Notebook on a nanobody against a response regulator's tyrosine-bearing strand

A tyrosine stands out at this site: a broad aromatic ring on a strand, with a small alanine in a nearby loop and acidic helix residues also within the binder's reach. The target is a bacterial response regulator, or one domain of it, from a family of signalling proteins typically switched by phosphorylation of an aspartate. The binder is a nanobody, numbered here sequentially along the chain. All structures and binding effects below come from computation, and none should be taken as a laboratory result.

Target sequence: MTTATSGDRTLHILLIEDDEVDVMNVRRAFQKNHIANPLYVATNGLEGLEMLRNGAVPEGRRLVLLDLNLPKMNGIEFLRVLRADPELRTVSVVVLTTSADERDKIDAYNLNVAGYLLKPVTFINFVEVMATLNKYWTLVEMP
Starting nanobody sequence: QVQLQESGGGLVQPGGSLRLSCAASGTISDDDSMGWYRQAPGKERELVASIGPRDRTKYAESVEGRFTISRDNVKNTLYLQMNSLKPEDTAMYYCRDYNTGSWGQGTQVTVSS

Computed backbone of the complex, before any changes:
């Protein structure tokens, strides 16, 4: 018997991206493929933190899609603040990259990145990351 | 692309009330997140109130108890009821759709004796 509401199990996706074309690519991929997950948009790291803290992105299951090259608070700064915040440190983050070579460099920061998406974001690469993320989350949740 | 249009601003005396409206070009649902922000001259834009899924609301400390955010999903309109207005509430007020990242153009609220 399941007593949880559907809202408690819904994955809420926060896209932190300042490039309007890149935002549009994600929105189009979601729309064309009927992805029902709620999408929220912030244009810099400070705005993203505000939305995670003020309830605009509901508590529960949350995934941040993070571009590193952002104004005001860049993505690495955002990750450091996120991981230092007791209320947000477990929020899952997938980093948006422009090349496959950037992965090892970003992993060296040891900021618990759940995955990587090569831009432009498409339905196929998003689904592939989500499949990997589900397996990753299952492994992490086991003691 | 969702477009947002605010209205209902104006000049009001201290202690008065105003209701701001934000008409959305698209559908607003109980699952959407939206908010009101304000910006006084020479200051940064600040969050006033937000409403998220299942109508969960949050308010800035400076307006809590005086302002109420709500929405009408039939009219696709977000509201901000502002009571007990003070001169420090004077600002340009902006509507925001967190799901699209869209902002309205703003409506001026002026509270002066």
């Amino acid at each position: 018997m399941t007593t949880a509401t559907s809202g408690d199990r819904t994955l809420h996706i926060l896209l932190i991206e300042d490039d309007e074309v890149d935002v549009m690519n994600v929105r189009r991929a979601f729309q064309k493929n009927h992805i029902a997950n709620p999408l929220y948009v912030a244009t810099n790291g400070l705005e993203g933190l505000e939305m995670l803290r003020n309830g605009a992105v509901p508590e529960g299951r949350r995934l941040v899609l993070l571009d590193l090259n952002l104004p005001k608070m860049n993505g690495i700064e955002f990750l450091r603040v996120l991981r230092a915040d007791p209320e947000l440190r477990t929020v899952s983050v997938v980093v948006l990259t422009t090349s496959a070579d950037e992965r090892d460099k970003i992993d060296a920061y040891n900021l618990n990145v759940a995955g990587y998406l090569l831009k432009p974001v498409t339905f196929i690469n998003f689904v592939e990351v989500m499949a990997t993320l589900n397996k990753y989350w299952t492994l992490v949740e086991m003691p | 692309q969702v477009q947002l249009q605010e209205s209902g601003g104006g000049l009001v005396q201290p202690g008065g009330s105003l209701r701001l409206s934000c008409a959305a070009s698209g559908t607003i649902s109980d699952d959407d997140s939206m908010g009101w922000y304000r910006q006084a001259p020479g200051k940064e834009r600040e969050l006033v109130a937000s409403i998220g899924p299942r109508d969960r609301t949050k308010y800035a400390e400076s307006v809590e108890g005086r302002f109420t955010i709500s929405r009408d999903n039939v009219k696709n309109t977000l509201y901000l009821q502002m009571n007990s207005l003070k001169p420090e509430d004077t600002a340009m007020y902006y509507c925001r759709d967190y799901n699209t990242g869209s902002w309205g153009q703003g409506t001026q609220v002026t509270v002066s004796s």

The tyrosine is the target's Tyr40. In the starting model the binder's Ser33, in CDR1, packs against it and against target Ala56, and its side chain hydrogen-bonds to the Ala56 backbone. From CDR3, binder Arg96 pairs with target Glu47 and bonds to the Val41 backbone, Tyr98 pairs backbone to backbone with Val41 and packs on Met51 and Ala56, and Asn99 reaches the Leu39 backbone and packs on Tyr40. In CDR2, Pro53 packs on target Pro58 and Lys58 on target Asn54. Framework residues Tyr37 and Leu47 meet target Glu50 and Asn54. This design is the first parent.

The first variant is Ser33Arg + Arg96Asn. It alters the small CDR1 residue beside Tyr40 and Ala56, and the CDR3 arginine that pairs with Glu47. Predicted affinity decreases sharply, and the parent stays. The model no longer places the binder with confidence, so neither new residue has a dependable contact. A likely reason is that arginine is bulky for the serine's place while asparagine lacks the charge to pair with Glu47; the two effects cannot be separated.

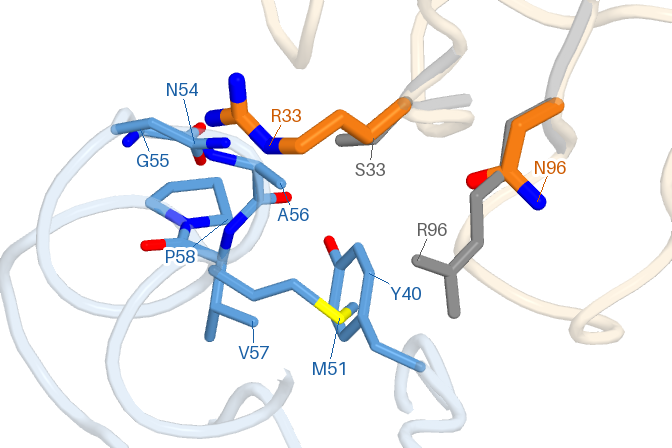
Ser33Arg and Arg96Asn laid onto the parent's pose, with old side chains gray, new ones orange and target residues, including Tyr40, Met51 and Ala56, blue. The close-ups each come from a single predicted structure, whose polar contacts are dashed; the description keeps to bonds found in a majority of the models.

Next comes Ser33His + Lys58Ala. Ser33 has the contacts just described, and Lys58, in CDR2, lies against target Asn54. The pair is predicted to be strongly damaging, and the parent is kept. No reliable binding arrangement emerges. Histidine is larger than serine and alanine gives up most of lysine's length, so either swap may contribute.

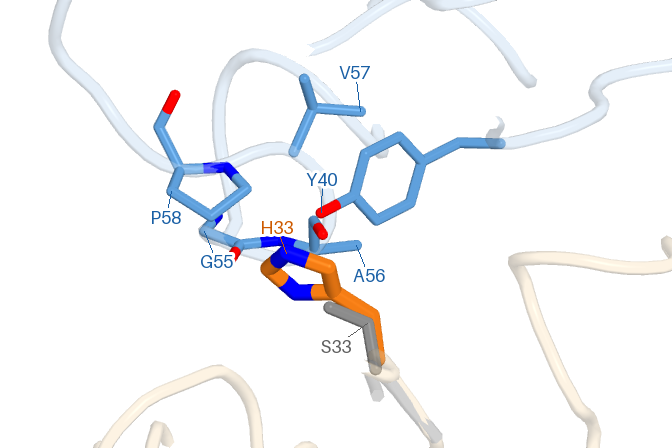
Ser33His laid onto the parent's pose, near target Tyr40, Ala56 and Pro58.

Two neighbours in CDR2 change in Pro53Asn + Arg54Lys. Pro53 packs on target Pro58, whereas Arg54 has no steady contact with the target. A large drop in predicted affinity follows, leaving the parent in place. The new side chains have no trustworthy position. Asparagine is more polar than proline and perhaps suits Pro58 less well; the contacts offer no reason for Arg54Lys to matter.

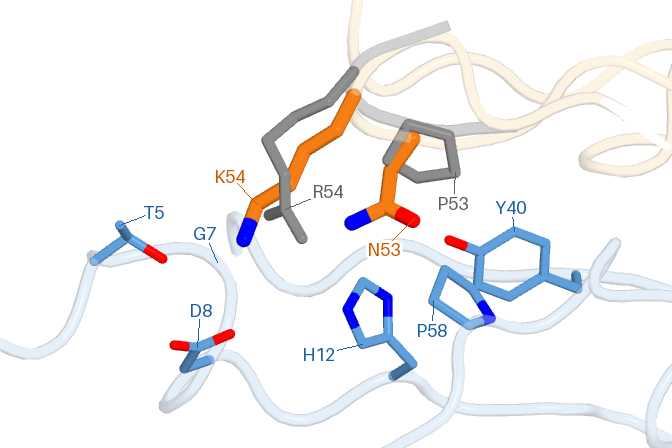
Pro53Asn and Arg54Lys laid onto the parent's pose, with target Asp8, Tyr40 and Pro58 among the residues drawn.

Pro53Asp + Thr100Phe joins a CDR2 swap to one in CDR3. Pro53 again starts against Pro58, and Thr100 only grazes target Arg27 and Val41. The variant is predicted to be far weaker than the parent, which remains. Its interface cannot be modelled with confidence. A charged aspartate is probably a poor partner for the nonpolar Pro58, but this variant does not show how much the phenylalanine contributes.

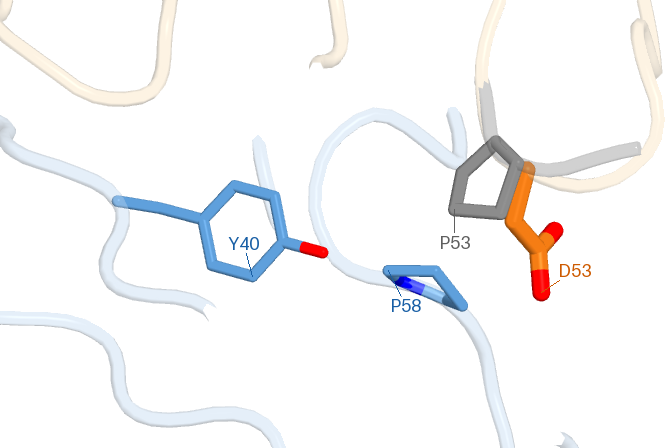
Pro53Asp laid onto the parent's pose, with target Tyr40 and Pro58.

In Arg54Leu + Arg96Asp, the first arginine makes no steady contact, while the second holds Glu47 and the Val41 backbone. The combination is predicted to be severely damaging, and the parent carries on. No dependable contacts survive. Aspartate puts a negative charge where Arg96 faced a negative glutamate, so repulsion is a plausible cause, though Arg54Leu came along with it.

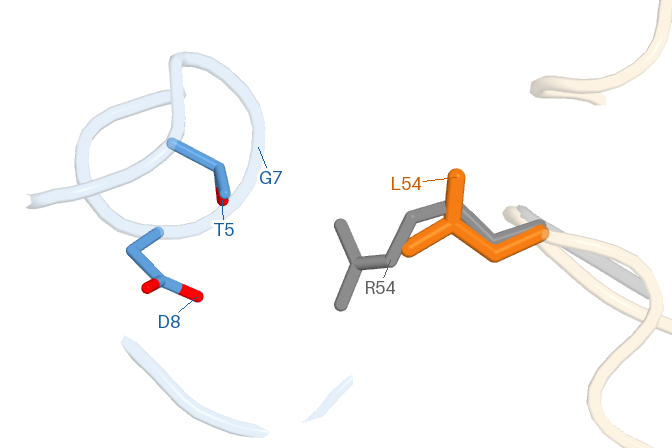
Arg54Leu laid onto the parent's pose, near target Thr5, Gly7 and Asp8.

Three CDR3 residues in a row change in Asn99Ser + Thr100Asn + Gly101Tyr. Asn99 bonds to the Leu39 backbone and packs on Tyr40, Thr100 lightly meets Arg27 and Val41, and Gly101 skims Val41. Predicted affinity decreases by a wide margin; the parent is unchanged. The loop's contacts cannot be assigned. Tyrosine is far larger than glycine and serine is shorter than asparagine, so crowding and lost reach are both possible.

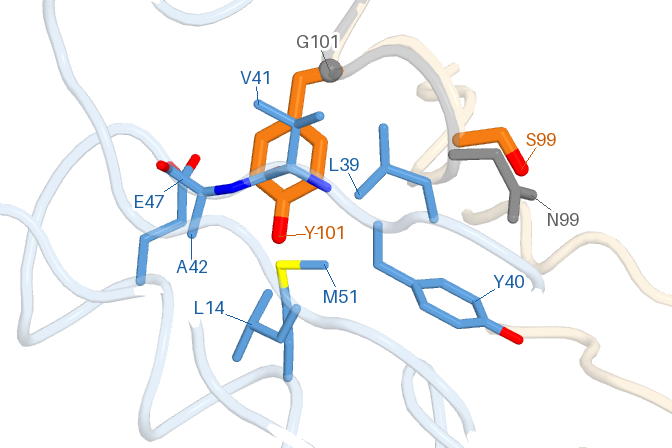
Asn99Ser and Gly101Tyr laid onto the parent's pose, with target Leu39, Tyr40 and Val41 among the residues drawn.

Ser33Val + Pro53Trp + Asn99Val touches all three binding loops. The old residues meet Tyr40 and Ala56, Pro58, and the Leu39 backbone with Tyr40, respectively. This too is predicted to be heavily damaging, so the parent holds. None of the replacements has a settled contact. Valine cannot make side-chain hydrogen bonds, which would cost the ones made by Ser33 and Asn99; the tryptophan's share is unknown.

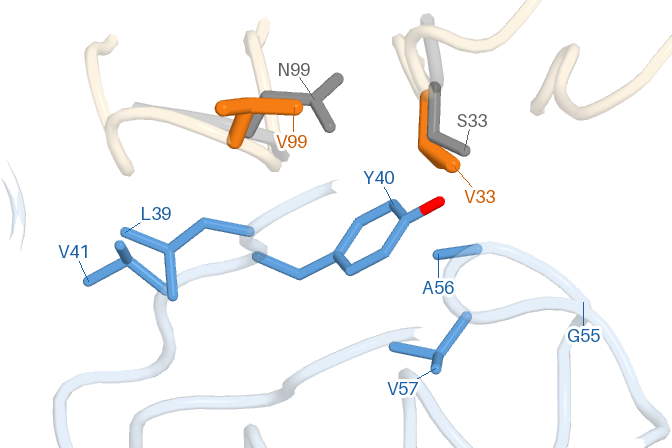
Ser33Val and Asn99Val laid onto the parent's pose, near target Leu39, Tyr40 and Ala56.

The next variant is Asp31Glu + Ser33Ile + Ser50Tyr. Asp31, in CDR1, has no steady contact; Ser33 sits by Tyr40 and Ala56; Ser50, in CDR2, just reaches target Asn54. A steep fall in predicted affinity results, and the parent stays. The pose is too uncertain to read new contacts. Isoleucine and tyrosine are both much bulkier than serine, so crowding is a fair inference.

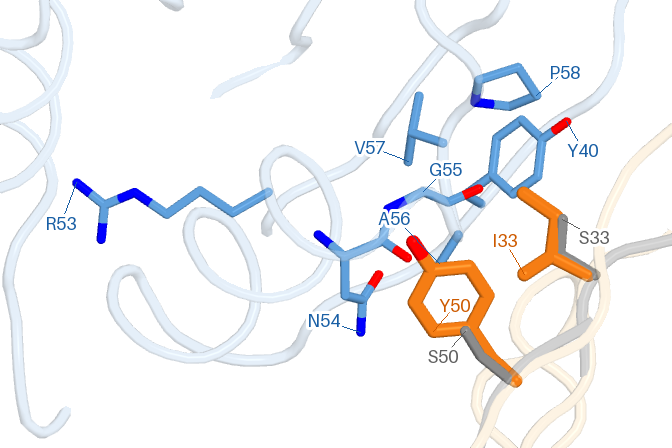
Ser33Ile and Ser50Tyr laid onto the parent's pose, with target Tyr40, Asn54 and Ala56 among the residues drawn.

Ser33Asp + Lys58Pro + Tyr98Gln follows. Ser33 and Lys58 have their usual partners, and Tyr98 pairs with the Val41 backbone while its ring packs on Met51 and Ala56. Predicted affinity is far lower, with no change of parent. Confidence in the binding arrangement is lost. Glutamine lacks the aromatic ring that covered Met51 and Ala56, which may matter, but three swaps share the result.

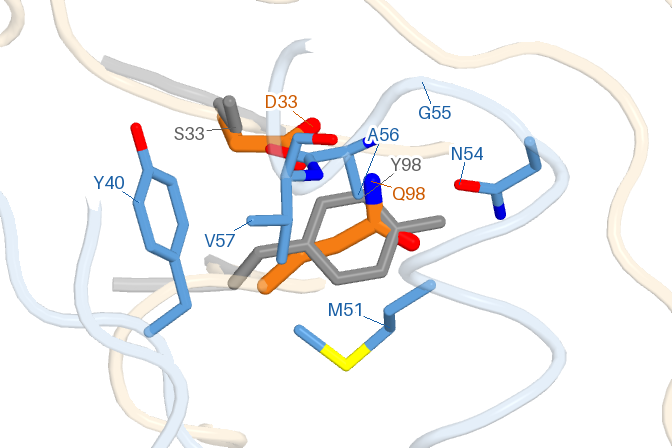
Ser33Asp and Tyr98Gln laid onto the parent's pose, near target Tyr40, Met51 and Ala56.

Ser50Thr + Arg96Ser pairs a small change near Asn54 with the removal of the arginine that holds Glu47 and the Val41 backbone. The outcome is a large predicted loss, and the parent survives. No firm contacts can be listed. Serine is short and uncharged, so the missing salt bridge is the likelier explanation, not a proven one.

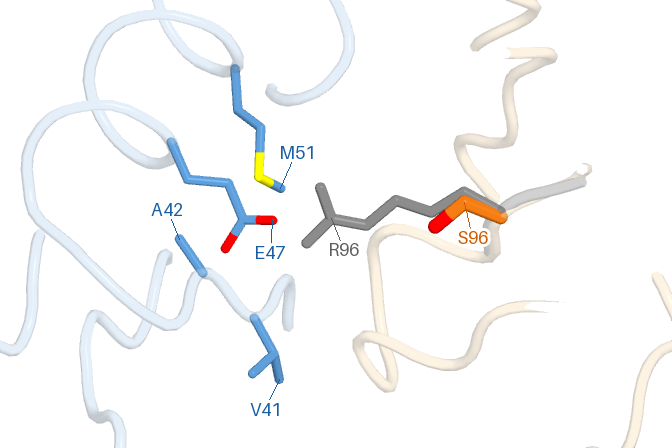
Arg96Ser laid onto the parent's pose, with target Val41, Glu47 and Met51.

In Arg96Lys + Asn99Gln + Gly101Asn, lysine keeps the positive charge facing Glu47, glutamine replaces the residue at Leu39 and Tyr40, and asparagine replaces the glycine beside Val41. The variant is predicted to be much worse than the parent, which is retained. It has no confident interface. Charge at position 96 is evidently not enough to rescue this combination; the longer glutamine and bulkier asparagine may crowd the loop.

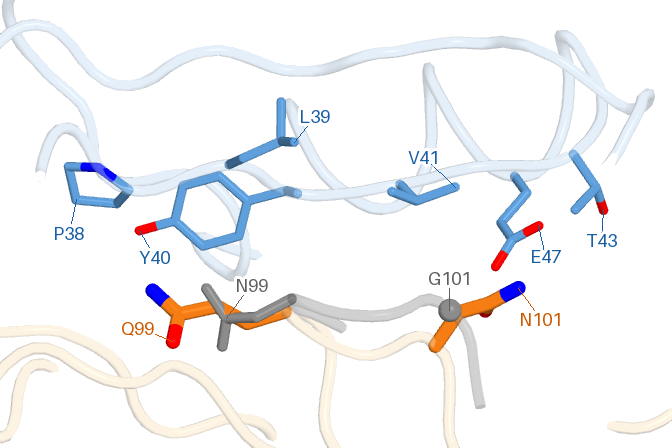
Asn99Gln and Gly101Asn, with target Leu39, Tyr40 and Val41 among the residues drawn.

Arg54Leu returns in Arg54Leu + Arg96Met, again replacing a residue without steady contact. Arg96 starts with its salt bridge to Glu47 and bond to the Val41 backbone. Predicted affinity decreases greatly; the parent remains. The model offers no reliable contacts for either residue. Methionine has length but no charge to offer Glu47, a likely weakness.

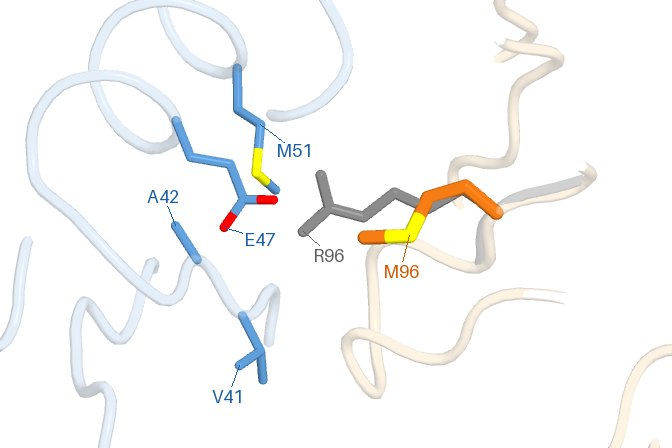
Arg96Met laid onto the parent's pose, near target Val41, Glu47 and Met51.

Pro53Ala + Arg96Val + Gly101Phe changes the residue on Pro58, the one paired with Glu47 and the one brushing Val41. It is predicted to be badly damaging, and the parent is kept. The new contacts are undefined. Valine cannot replace arginine's charge, and phenylalanine is far bulkier than glycine; either could contribute.

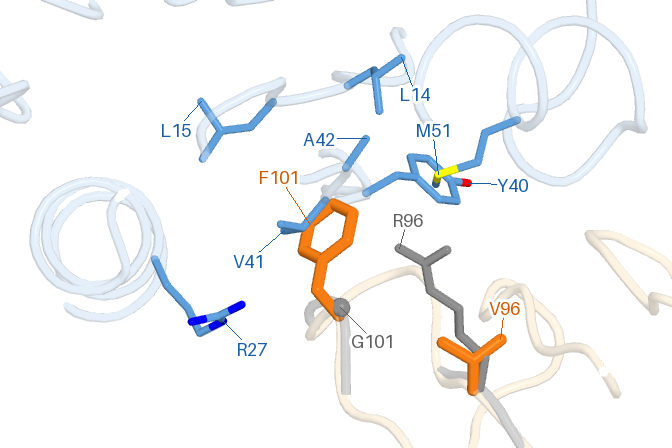
Arg96Val and Gly101Phe laid onto the parent's pose, with target Arg27, Val41 and Met51 among the residues drawn.

Asp31Asn + Ser50Asn places asparagine in CDR1, where Asp31 lacks a steady contact, and in CDR2, where Ser50 barely meets Asn54. Predicted affinity increases clearly, and this variant becomes the parent. Asn50 now hydrogen-bonds to both the side chain and the backbone of target Asn54, while Asn31 still has no steady contact. Asparagine's longer polar side chain plausibly explains the new bonds, though the gain belongs to the pair.

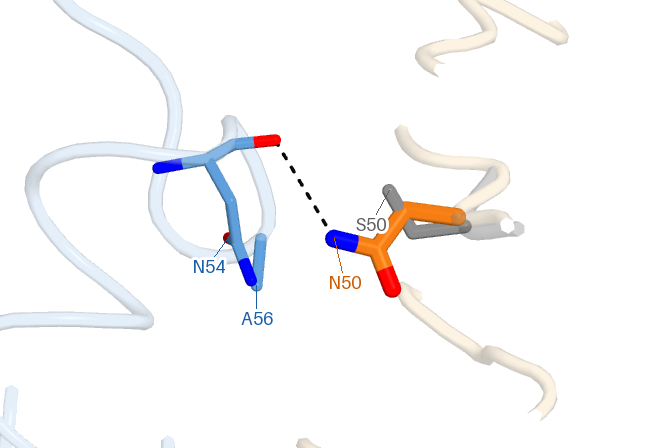
Ser50Asn beside target Asn54 and Ala56.

On that new parent, Arg56Lys + Thr100Phe alters a CDR2 residue with no steady contact and the CDR3 threonine lightly touching Arg27 and Val41. The swaps are predicted to be advantageous together, a plain gain, and the parent is replaced. Phe100 packs on Arg27; Lys56 stays without steady contact. Arg96 adds a salt bridge to Glu50 but loses its bond to the Val41 backbone. Phenylalanine's larger surface likely helps it cover Arg27. The same swap failed beside Pro53Asp, so its neighbours may matter.

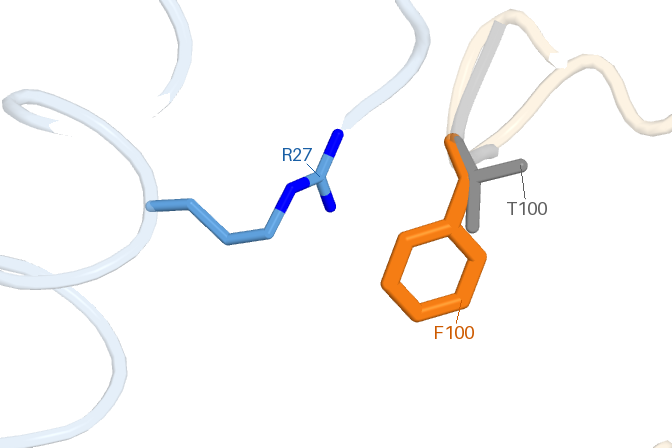
Thr100Phe beside target Arg27.

Lys58His + Tyr98Leu changes the lysine against Asn54 and the tyrosine at Val41, Met51 and Ala56. The result is a large predicted decrease, and the parent stands. The binding pose becomes unreliable. Leucine is greasy but not aromatic, and histidine is shorter than lysine; both may cost contact, and neither is isolated.

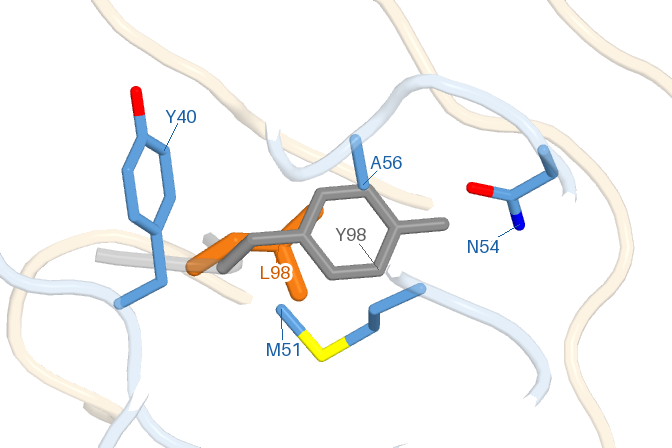
Tyr98Leu near target Tyr40, Met51, Asn54 and Ala56.

Ser33Met + Arg96Lys + Tyr98Gly reaches three contact positions. Ser33 touches Tyr40 and Ala56, Arg96 now pairs with both Glu47 and Glu50, and Tyr98 keeps its place at Val41, Met51 and Ala56. The variant is predicted to be profoundly weaker, so the parent is not displaced. No steady contacts remain. Glycine has no side chain to cover Met51 and Ala56, a likely loss, although methionine's bulk at 33 may add to it.

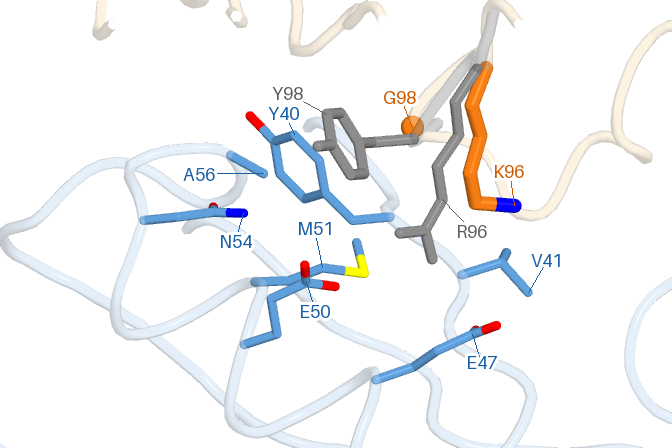
Arg96Lys and Tyr98Gly laid onto the parent's pose, with target Glu47, Glu50 and Met51 among the residues drawn.

Ser29Thr + Asp32Thr + Gly101Ala combines two CDR1 residues without steady contacts and the CDR3 glycine that skims Val41. Predicted affinity increases plainly, and the variant becomes the parent. Ala101 packs on Val41, while the two threonines gain no steady contact. Elsewhere, Asn31 now packs on target Pro38, and Ser33 no longer packs on Ala56. Alanine's small nonpolar side chain plausibly suits Val41, but the three swaps share the credit.

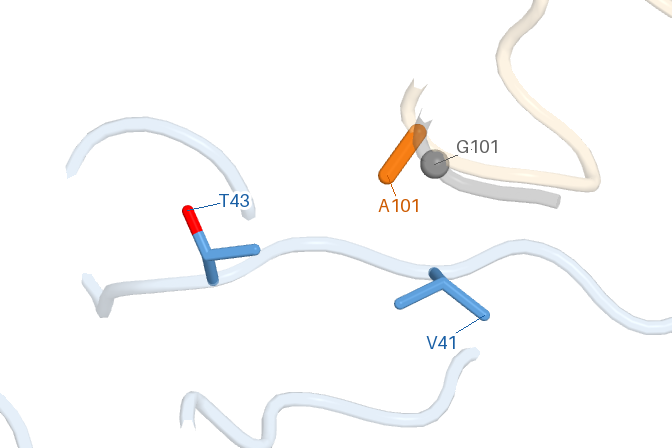
Gly101Ala beside target Val41 and Thr43.

This last parent is the overall best, predicted to be far better than the starting design, with a confidently modelled interface.

Final nanobody sequence: QVQLQESGGGLVQPGGSLRLSCAASGTITDNTSMGWYRQAPGKERELVANIGPRDKTKYAESVEGRFTISRDNVKNTLYLQMNSLKPEDTAMYYCRDYNFASWGQGTQVTVSS

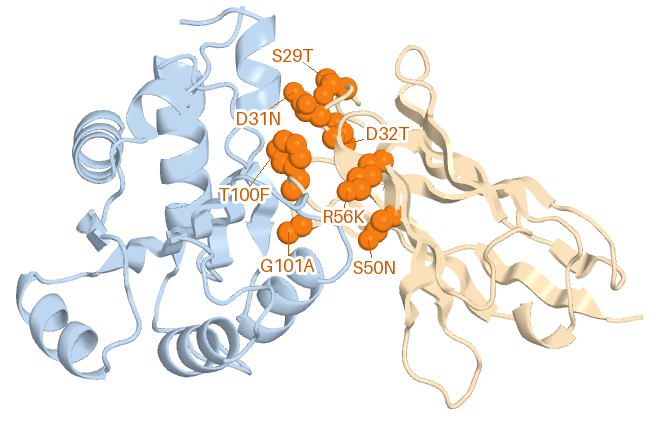
The whole final complex, with the target pale blue, the nanobody pale orange and the side chains changed from the start shown as orange spheres.

What the predictions favor is a small polar residue at binder position 33, where serine still packs on Tyr40 and bonds to the Ala56 backbone; every larger replacement came in a failed combination. At 96 they favor arginine, paired with Glu47 and Glu50. Uncharged or acidic substitutes all fared badly, and so did lysine, but always with other swaps. Position 98 favors tyrosine, whose ring covers Met51 and Ala56, and 99 favors asparagine, whose side chain reaches the Leu39 backbone. Position 50 wants a polar side chain long enough for Asn54: asparagine sits in an improved pair, whereas threonine and tyrosine appear only in failures. Proline at 53, against Pro58, and lysine at 58, near Asn54, are best left alone on this evidence. At 100, an aromatic ring can cover Arg27 in a suitable background, and at 101 alanine fits beside Val41 where asparagine, tyrosine and phenylalanine met with failure. The things to avoid are bulk at 33 and 101, loss of positive charge at 96, and loss of the ring at 98. Arg54 is a caution: it makes no steady contact, yet each variant that changed it did poorly, and its partners may be to blame. Since the swaps came in groups, these are leanings to test one at a time.